# Shaping a nanobody against a Thorarchaeota protein

The starting design is a nanobody that sits side-on against its target, a putative peptidoglycan binding domain-containing protein from a Thorarchaeota archaeon. Every structure and binding outcome here is computed, and none is measured.

Target sequence: MAELERIFKIYDTTLLSREDPSRLLCIEGALALQIQEALVKTGFLDFVQEGFPESASRALQEWINTNNFENKARDDGMIWQSVLDFLLNQ

Starting nanobody: EVQLVESGGGLVQTGDSLRLSCAASGSISSDSMMAWFRQAPGKQRELVARVDGEGELLYADFAKVRFTISRDTAKQTVYLQMSSLRPEDTAVYYCAVYEYVHSYWGQGTQVTVSS

Structure prediction before any mutation:
Amino acid sequence: MAELERIFKIYDTTLLSREDPSRLLCIEGALALQIQEALVKTGFLDFVQEGFPESASRALQEWINTNNFENKARDDGMIWQSVLDFLLNQ
Amino acid sequence: EVQLVESGGGLVQTGDSLRLSCAASGSISSDSMMAWFRQAPGKQRELVARVDGEGELLYADFAKVRFTISRDTAKQTVYLQMSSLRPEDTAVYYCAVYEYVHSYWGQGTQVTVSS
């Protein structure tokens, strides 16, 4: 039982864990531009636009799902630093 | 308050070159990102090129070969050198400055490329 709990805790921490709230970033301004730039480089977005339009939001979600970050996905215009770091270092 | 003034637009012919300038009045941080966007009739406003606070450049695919962005940090000015212009480059070109979460925009300068 203890080993199963530890395995579930590791699984939860690895797949479902949240970062410290201070590592949550609003997708706006220069960050919105940088995310779109990275998504274009990966092929998930065709071109960079002003703001963060629905096409950019969809591209980000598709990238997140493809790269196994779905447990860190959000629908509130925010992004986790860990997801951002991986995206920007592609 | 930061105000951006674009200049250098105009009517040119296919194959011509044109240099756009954008000067920021008021103080912008050294971390700011300066960018050029364009909007052709019936299209979305799209990035042409940007230079970040570290001087790193990025170009849209259509601009990579023909356009050069540069920045004079002392003058708080960004330039776009456009070469080998084509009719499809016809658009209003907008300067933007990104400071953290804020963005500032110029009024735009028209570039028209006749065939």

Residues are numbered sequentially along each chain, without an antibody numbering scheme.

The nanobody's framework lies along a target loop running from Phe47 to Glu50. Binder Arg45 and Leu47 form backbone hydrogen bonds with target Glu50 and Val48, respectively, and Arg45 also makes a salt bridge to that glutamate. Binder Phe37, Gln44, Glu46 and Trp105 pack around the same loop.

The CDR loops face a target helix. CDR1 touches its Leu33, CDR2 meets its Glu37, and CDR3 covers Ala30 and the preceding loop residues, Glu28 and Gly29.

All mutations are in the nanobody. Each variant is built from and compared with the parent, the best design up to that point.

## Val101→Pro

Val101, in CDR3, rests against target Glu28. In what direction, if any, does proline move predicted binding?

Prediction: Downward. No reliable pose emerges. Proline restricts the backbone, which may not suit the loop in this setting. The starting design remains the parent.

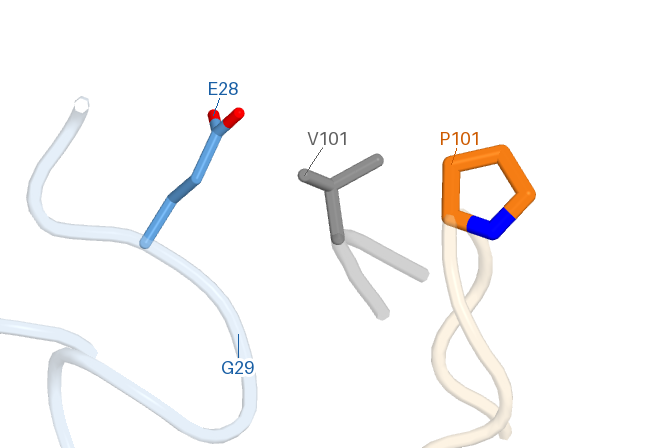
Val101→Pro overlaid on the parent's pose near target Glu28 and Gly29, with the old side chain gray, the new one orange and target residues blue. Each close-up shows one of several predicted models, with close polar atoms joined by dashes; the text counts only contacts that most of the models share.

## Leu58→Ile and Tyr98→Ser

Leu58 in CDR2 lies against target Glu37, while Tyr98 in CDR3 covers target Gly29 and Ala30. Do isoleucine and serine bring stronger predicted binding?

Prediction: No, binding weakens. The nanobody's placement becomes uncertain. Losing the aromatic ring is a plausible cause, though either mutation could contribute. Neither is kept.

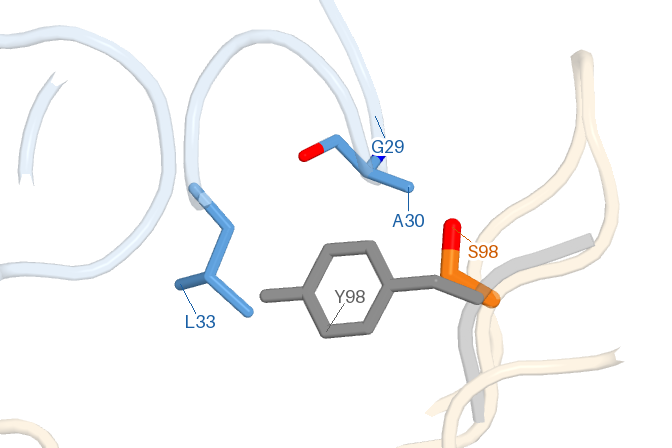
Tyr98→Ser overlaid on the parent's pose beside target Gly29, Ala30 and Leu33.

## Arg50→Lys and Leu58→Ile

Both CDR2 residues meet target Glu37, Arg50 through a salt bridge and Leu58 through packing. Is this variant expected to bind more strongly than the parent, or more weakly?

Prediction: More weakly. There is no dependable pose to inspect. Lysine keeps the charge and isoleucine the hydrophobicity, so shape may matter here, but their effects cannot be separated. The parent stays.

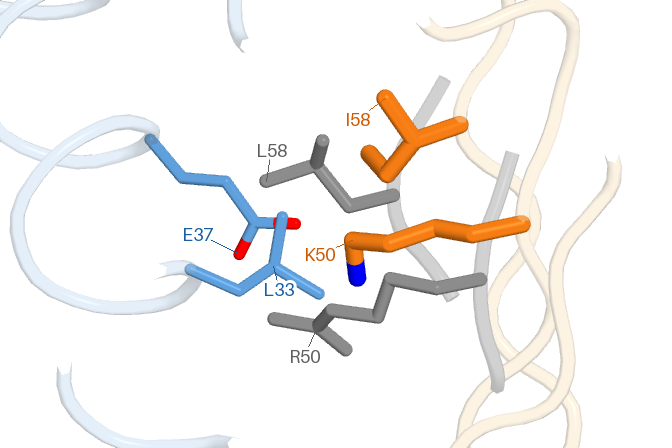
Arg50→Lys and Leu58→Ile with target Leu33 and Glu37.

## Met33→Phe and Tyr100→Leu

Met33 in CDR1 contacts target Leu33, and Tyr100 in CDR3 only grazes target Gly29 and Ala30. Which way, if any, does this pair shift predicted binding?

Prediction: Downward. The complex has no convincing arrangement. A rigid ring may fit less easily than flexible methionine, although the leucine could also be responsible. Both are dropped.

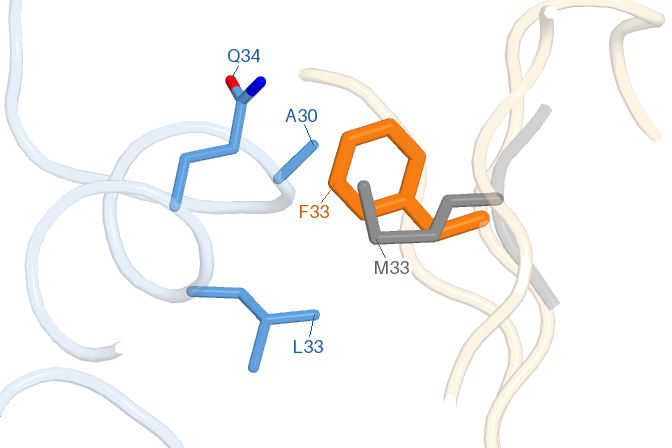
Met33→Phe near target Ala30, Leu33 and Gln34.

## Tyr100→Gly

Here the tyrosine that brushes target Gly29 and Ala30 loses its whole side chain. Does glycine strengthen predicted binding?

Prediction: Yes, by a large margin. Gly100 forms a backbone-to-backbone hydrogen bond with target Ala30, while binder Met33 loses contact with target Leu33. Glycine's small size and conformational freedom probably let the main chain approach the start of the helix. This variant becomes the parent.

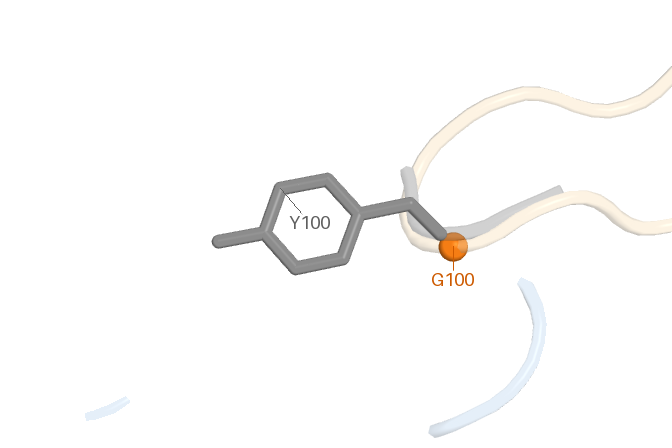
Tyr100→Gly, with no target residue near enough to be drawn.

## Tyr98→Phe

In the new parent, Tyr98 lies across target Gly29, Ala30 and Leu33. Does removing its hydroxyl give a stronger predicted binder or a weaker one?

Prediction: Neither; it binds about equally. Phe98 covers the same residues, and binder Met33 touches target Leu33 again. The ring seems to do the packing without needing the hydroxyl. The parent keeps Tyr98.

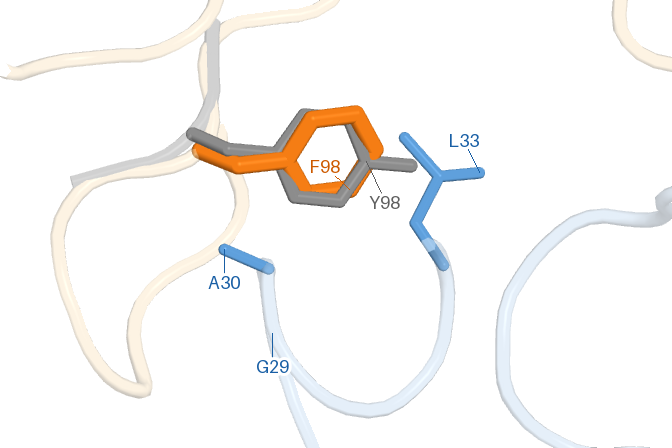
Tyr98→Phe beside target Gly29, Ala30 and Leu33.

## Leu58→Asn

Leu58 presents a hydrocarbon side chain to target Glu37. In what direction, if any, does asparagine take predicted binding?

Prediction: Upward. Asn58 still packs against the glutamate and now hydrogen-bonds to it, and binder Met33 regains target Leu33. An amide can donate a hydrogen bond to a carboxylate where leucine cannot, which likely explains the gain. Asn58 joins Gly100 in the parent.

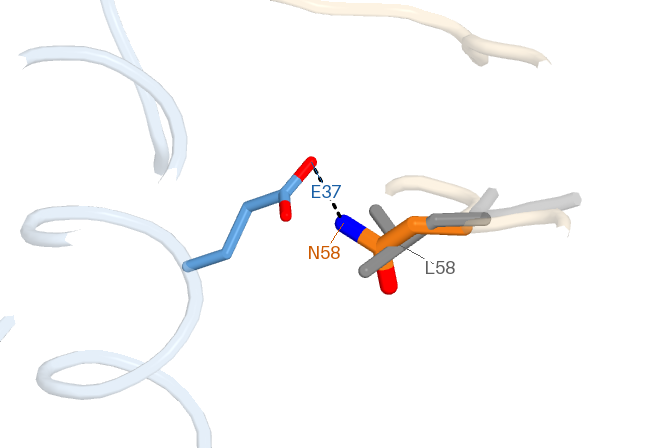
Leu58→Asn next to target Glu37.

## Ser30→Pro

Ser30, in CDR1, has no lasting contact with the target. Does proline here bring stronger predicted binding?

Prediction: No; binding roughly matches the parent's. Pro30 makes no stable contact either, so the change probably lies too far from the interface to matter. Serine stays.

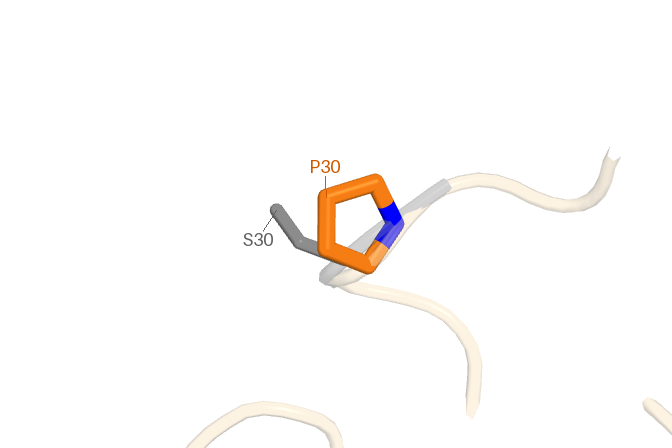
Ser30→Pro, with no target residue close enough to appear.

## Gly100→Pro and Val101→Ile

Gly100 hydrogen-bonds to the backbone of target Ala30, and Val101 leans on target Glu28. Which better describes this variant's predicted binding, stronger or weaker?

Prediction: Weaker. Neither new residue holds a steady contact, though binder Met33 picks up target Ala30 and Gln34. The tip of CDR3 appears to disengage, and either mutation could play a part. The parent is unchanged.

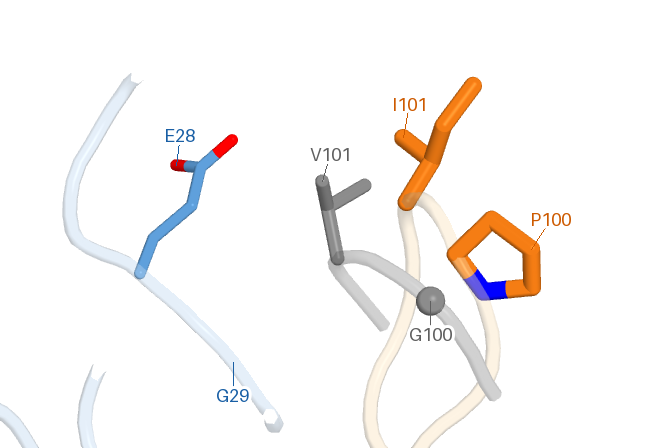
Gly100→Pro and Val101→Ile with target Glu28 and Gly29.

## Arg50→Lys and Gly100→Arg

Arg50 pairs with the charge of target Glu37, while Gly100 bonds to the backbone of target Ala30. Where, if anywhere, do lysine and arginine move predicted binding?

Prediction: Sharply downward. No trustworthy pose is found. Disturbing two polar anchors together may be too much, but this variant cannot apportion the loss. Both mutations are set aside.

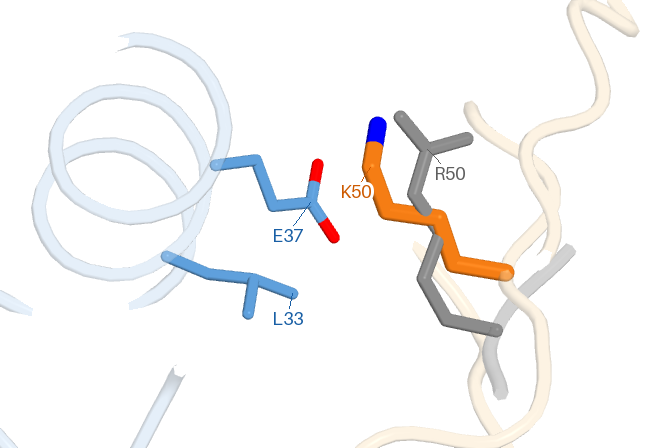
Arg50→Lys near target Leu33 and Glu37.

## Val101→Pro alongside Asn58 and Gly100

Val101 still touches target Glu28, but the parent now carries Asn58 and Gly100. Does proline strengthen predicted binding in this setting?

Prediction: No, binding weakens greatly. The pose is again unreliable, leaving no contacts to explain the loss. Glycine next door is evidently not enough to accommodate the proline. Val101 remains.

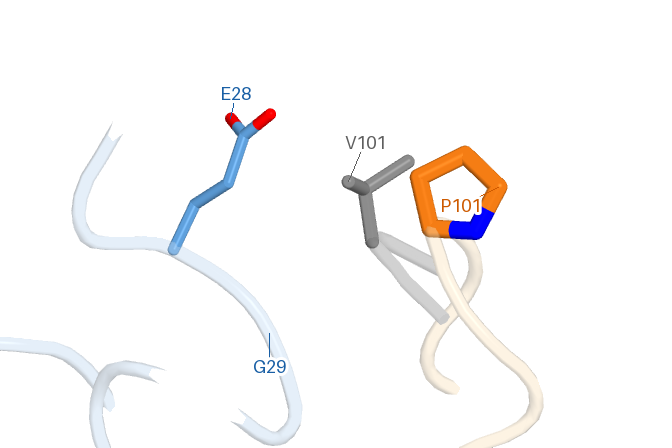
Val101→Pro superimposed on the parent's pose by target Glu28 and Gly29.

## Gly100→Pro

This time only Gly100, the backbone partner of target Ala30, is replaced. Is the proline variant predicted to be a stronger binder or a weaker one?

Prediction: A weaker one. Pro100 has no steady hold on the target. Binder Val101 leaves target Glu28, and binder Met33 trades target Leu33 for Ala30. Proline lacks a backbone NH and cannot adopt many of glycine's conformations, and either limitation could cost the hydrogen bond. Gly100 stays.

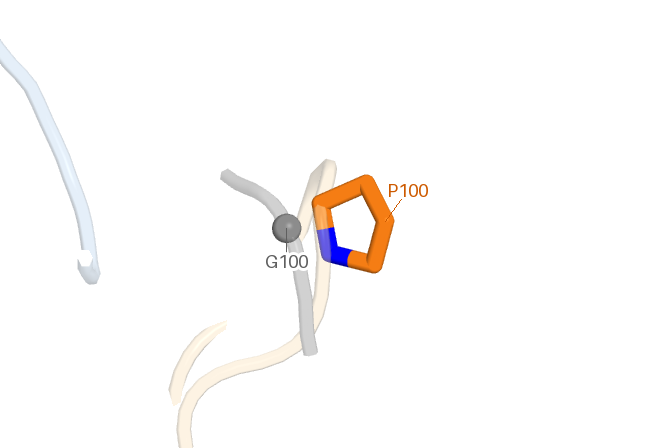
Gly100→Pro, with no target residue within drawing range.

## Gly100→Arg

Arginine alone now replaces the glycine bonded to target Ala30, bringing a positive charge near target Glu28. In what direction, if any, does predicted binding move?

Prediction: Downward. Arg100 only skims target Glu28, Gly29 and Ala30, with no salt bridge. Binder Glu99 takes over the backbone bond to Ala30 and binder Met33 reaches target Gln34, but binder Arg45 loses its backbone bond to target Glu50. The added bulk seems to shift the nanobody's seating, and the parent is retained.

The loss was larger when Arg50→Lys came with this mutation, suggesting that the lysine carries its own cost.

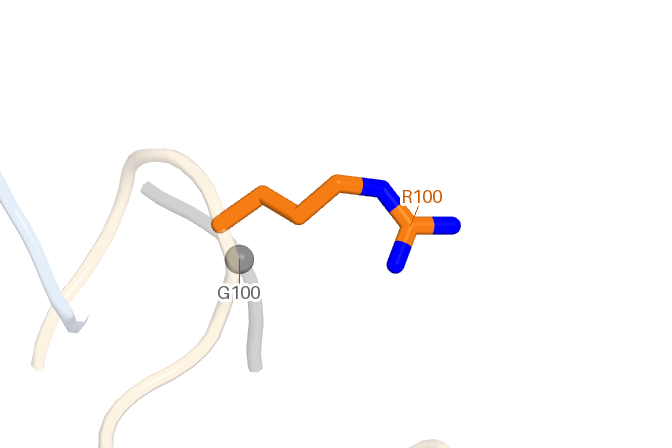
Gly100→Arg, with no target residue near enough to show.

## Tyr98→Ser

Tyr98 spreads its ring over target Gly29, Ala30 and Leu33. Does serine, on its own, give stronger predicted binding?

Prediction: No, binding becomes much weaker. The nanobody has no credible placement. Since phenylalanine was tolerated, the likely problem is losing a broad surface against this mostly nonpolar patch. Serine is not carried forward.

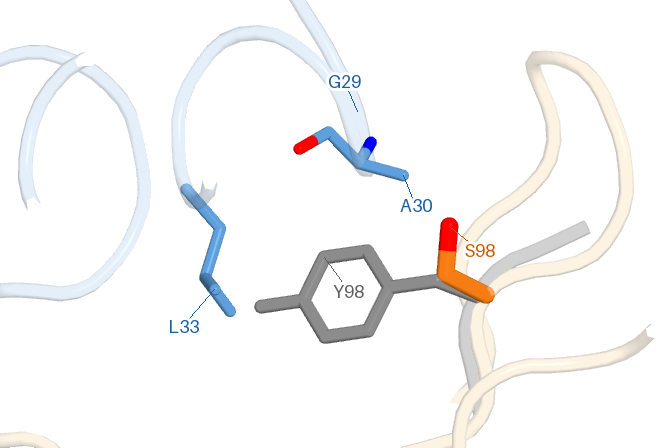
Tyr98→Ser laid over the parent's pose with target Gly29, Ala30 and Leu33.

## Arg50→His

Arg50 forms a salt bridge with target Glu37. Does histidine make a stronger predicted binder or a weaker one?

Prediction: A far weaker one. His50 packs against the glutamate and hydrogen-bonds to it, but the salt bridge is gone. Binder Asn58 stops packing on that residue, while binder Met33 gains target Ala30. Shorter and mostly uncharged at neutral pH, histidine probably cannot match arginine's reach and charge. Arg50 stays.

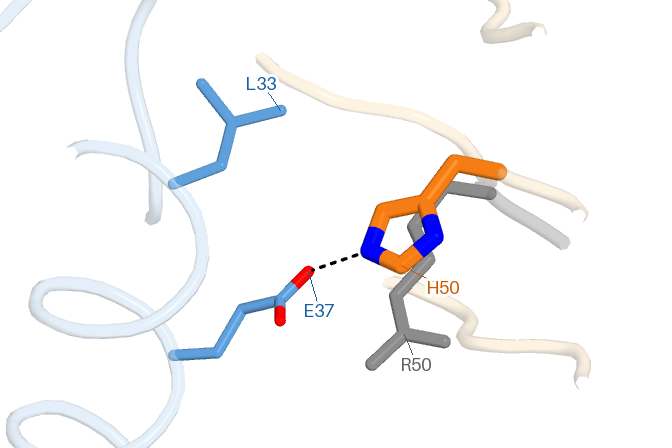
Arg50→His beside target Leu33 and Glu37.

## Asn58→Gly and Tyr98→Pro

Asn58 packs against and hydrogen-bonds to target Glu37, and Tyr98 covers target Gly29, Ala30 and Leu33. Which way, if any, do these mutations send predicted binding?

Prediction: Steeply downward. Gly58 hardly reaches Glu37, and Pro98 keeps Gly29 and Leu33 but loses Ala30. Binder Arg45 gives up its backbone bond, packing and salt bridge with target Glu50.

New contacts, from binder Met33 to target Ala30 and Gln34 and from binder Leu47 to target Glu37, do not compensate. The whole nanobody seems to shift, though neither mutation can be singled out. The parent stands.

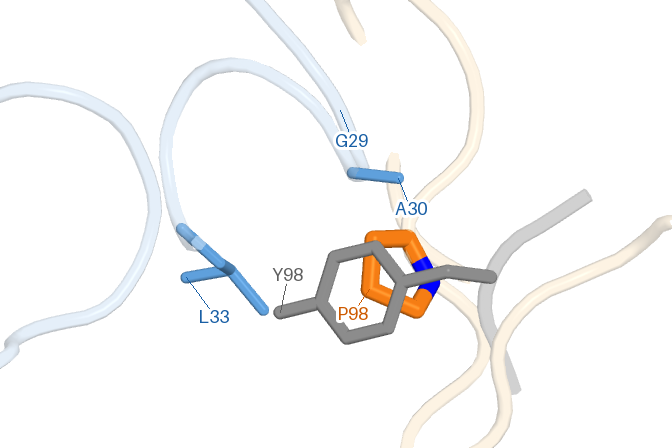
Tyr98→Pro near target Gly29, Ala30 and Leu33.

## Tyr98→Phe and Val101→Pro

Tyr98 sits over target Gly29, Ala30 and Leu33, and Val101 meets target Glu28. Do phenylalanine and proline together bring stronger predicted binding?

Prediction: Yes, stronger binding results. Phe98 and Pro101 touch the same target residues as their predecessors, so the contacts do not explain the gain.

Phe98 alone made little difference in an earlier parent, and Pro101 alone was strongly unfavorable in this one. The two appear to cooperate, perhaps because removing the hydroxyl lets CDR3 take a shape that proline can stabilize. Both enter the parent.

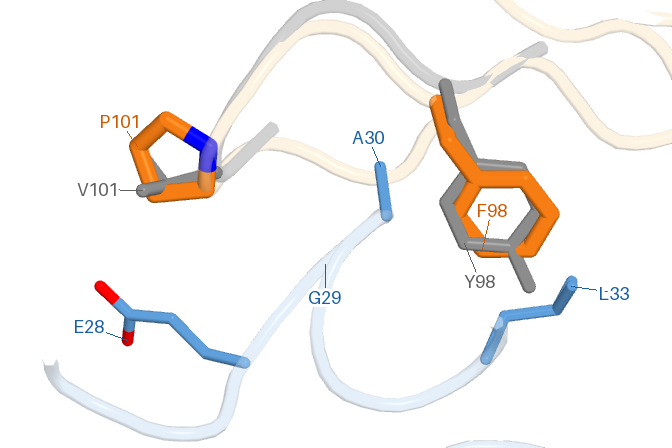
Tyr98→Phe and Val101→Pro with target Glu28, Gly29, Ala30 and Leu33.

## Gly100→Trp

Now between Glu99 and Pro101, binder Gly100 still bonds to the backbone of target Ala30. Is the tryptophan variant expected to bind more strongly or more weakly?

Prediction: More weakly. Trp100 loses that bond and just brushes target Glu28. Binder Pro101 comes away from Glu28, while binder Met33 adds target Ala30. The large ring probably keeps the loop from closing in. Glycine is retained.

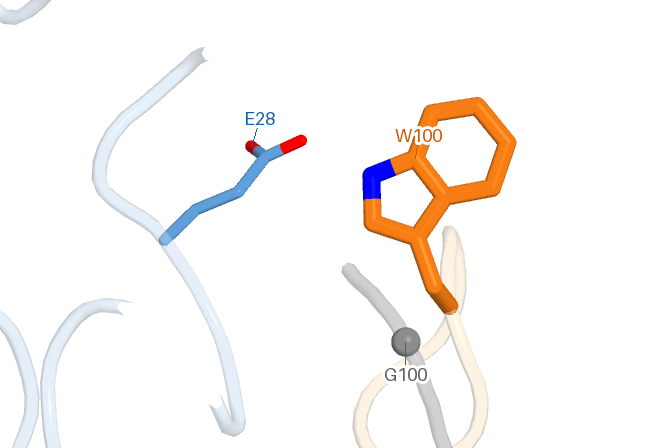
Gly100→Trp near target Glu28.

## Arg50→Lys and Pro101→Ile

Arg50 makes the salt bridge to target Glu37, and Pro101 rests on target Glu28. In what direction, if any, do lysine and isoleucine move predicted binding?

Prediction: Far downward. Lys50 packs against Glu37 and keeps the salt bridge, and Ile101 still touches Glu28, but binder Asn58 loses its hydrogen bond to Glu37. Lysine may disturb the arrangement around the glutamate, or CDR3 may miss proline's rigidity, or both. Neither mutation is kept.

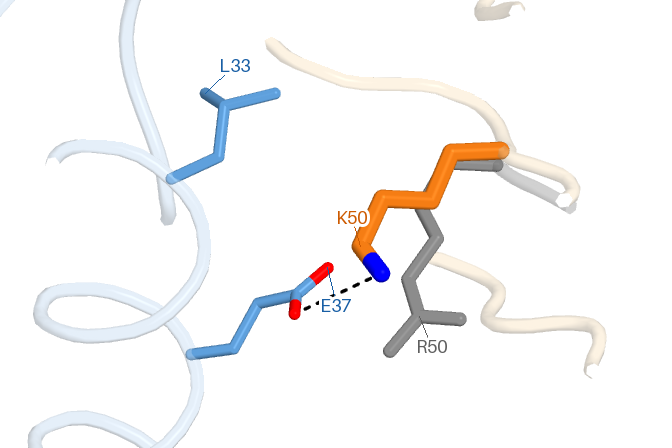
Arg50→Lys with target Leu33 and Glu37.

## The final design

The best design overall carries Leu58→Asn, Tyr98→Phe, Tyr100→Gly and Val101→Pro. Its interface is modelled with confidence, and it is predicted to bind far more strongly than the starting nanobody.

Final nanobody: EVQLVESGGGLVQTGDSLRLSCAASGSISSDSMMAWFRQAPGKQRELVARVDGEGELNYADFAKVRFTISRDTAKQTVYLQMSSLRPEDTAVYYCAVFEGPHSYWGQGTQVTVSS

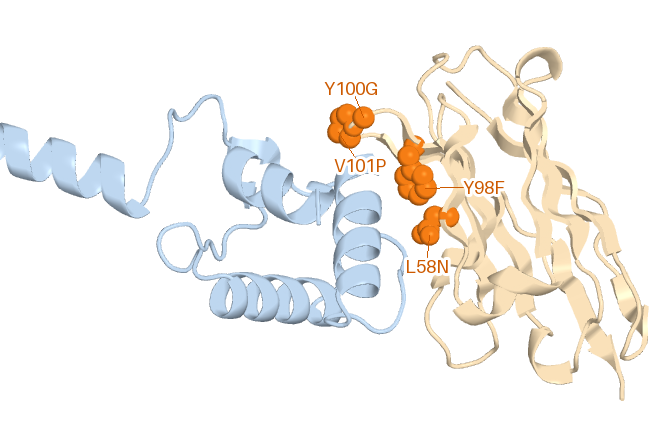
The whole final complex, with the target pale blue, the binder pale orange and the side chains that differ from the start as orange spheres.

## What this target wants from a binder

Around target Glu37, the predictions favor arginine at binder position 50 for a salt bridge and asparagine at 58 for a hydrogen bond. Histidine at 50 is best avoided. Lysine there also looks risky, although it was only tried alongside other mutations.

Over target Gly29, Ala30 and Leu33, they favor an aromatic ring at binder position 98 and disfavor serine. Binder position 100 does best as glycine, whose backbone bonds to target Ala30; tyrosine, proline, arginine and tryptophan all give weaker predicted binding. Against target Glu28, proline at binder position 101 is favored with Phe98 but disfavored with Tyr98, so those mutations should travel together.

The final model also keeps binder Met33 on target Leu33, and the framework along the target's Phe47 to Glu50 loop, with backbone bonds from binder Arg45 and Leu47 and the Arg45 salt bridge. The framework was never mutated, so its side-chain preferences remain open. Overall, the predictions favor keeping that seating while giving the helix polar partners for its glutamate, a ring over its nonpolar patch and a backbone free to come close.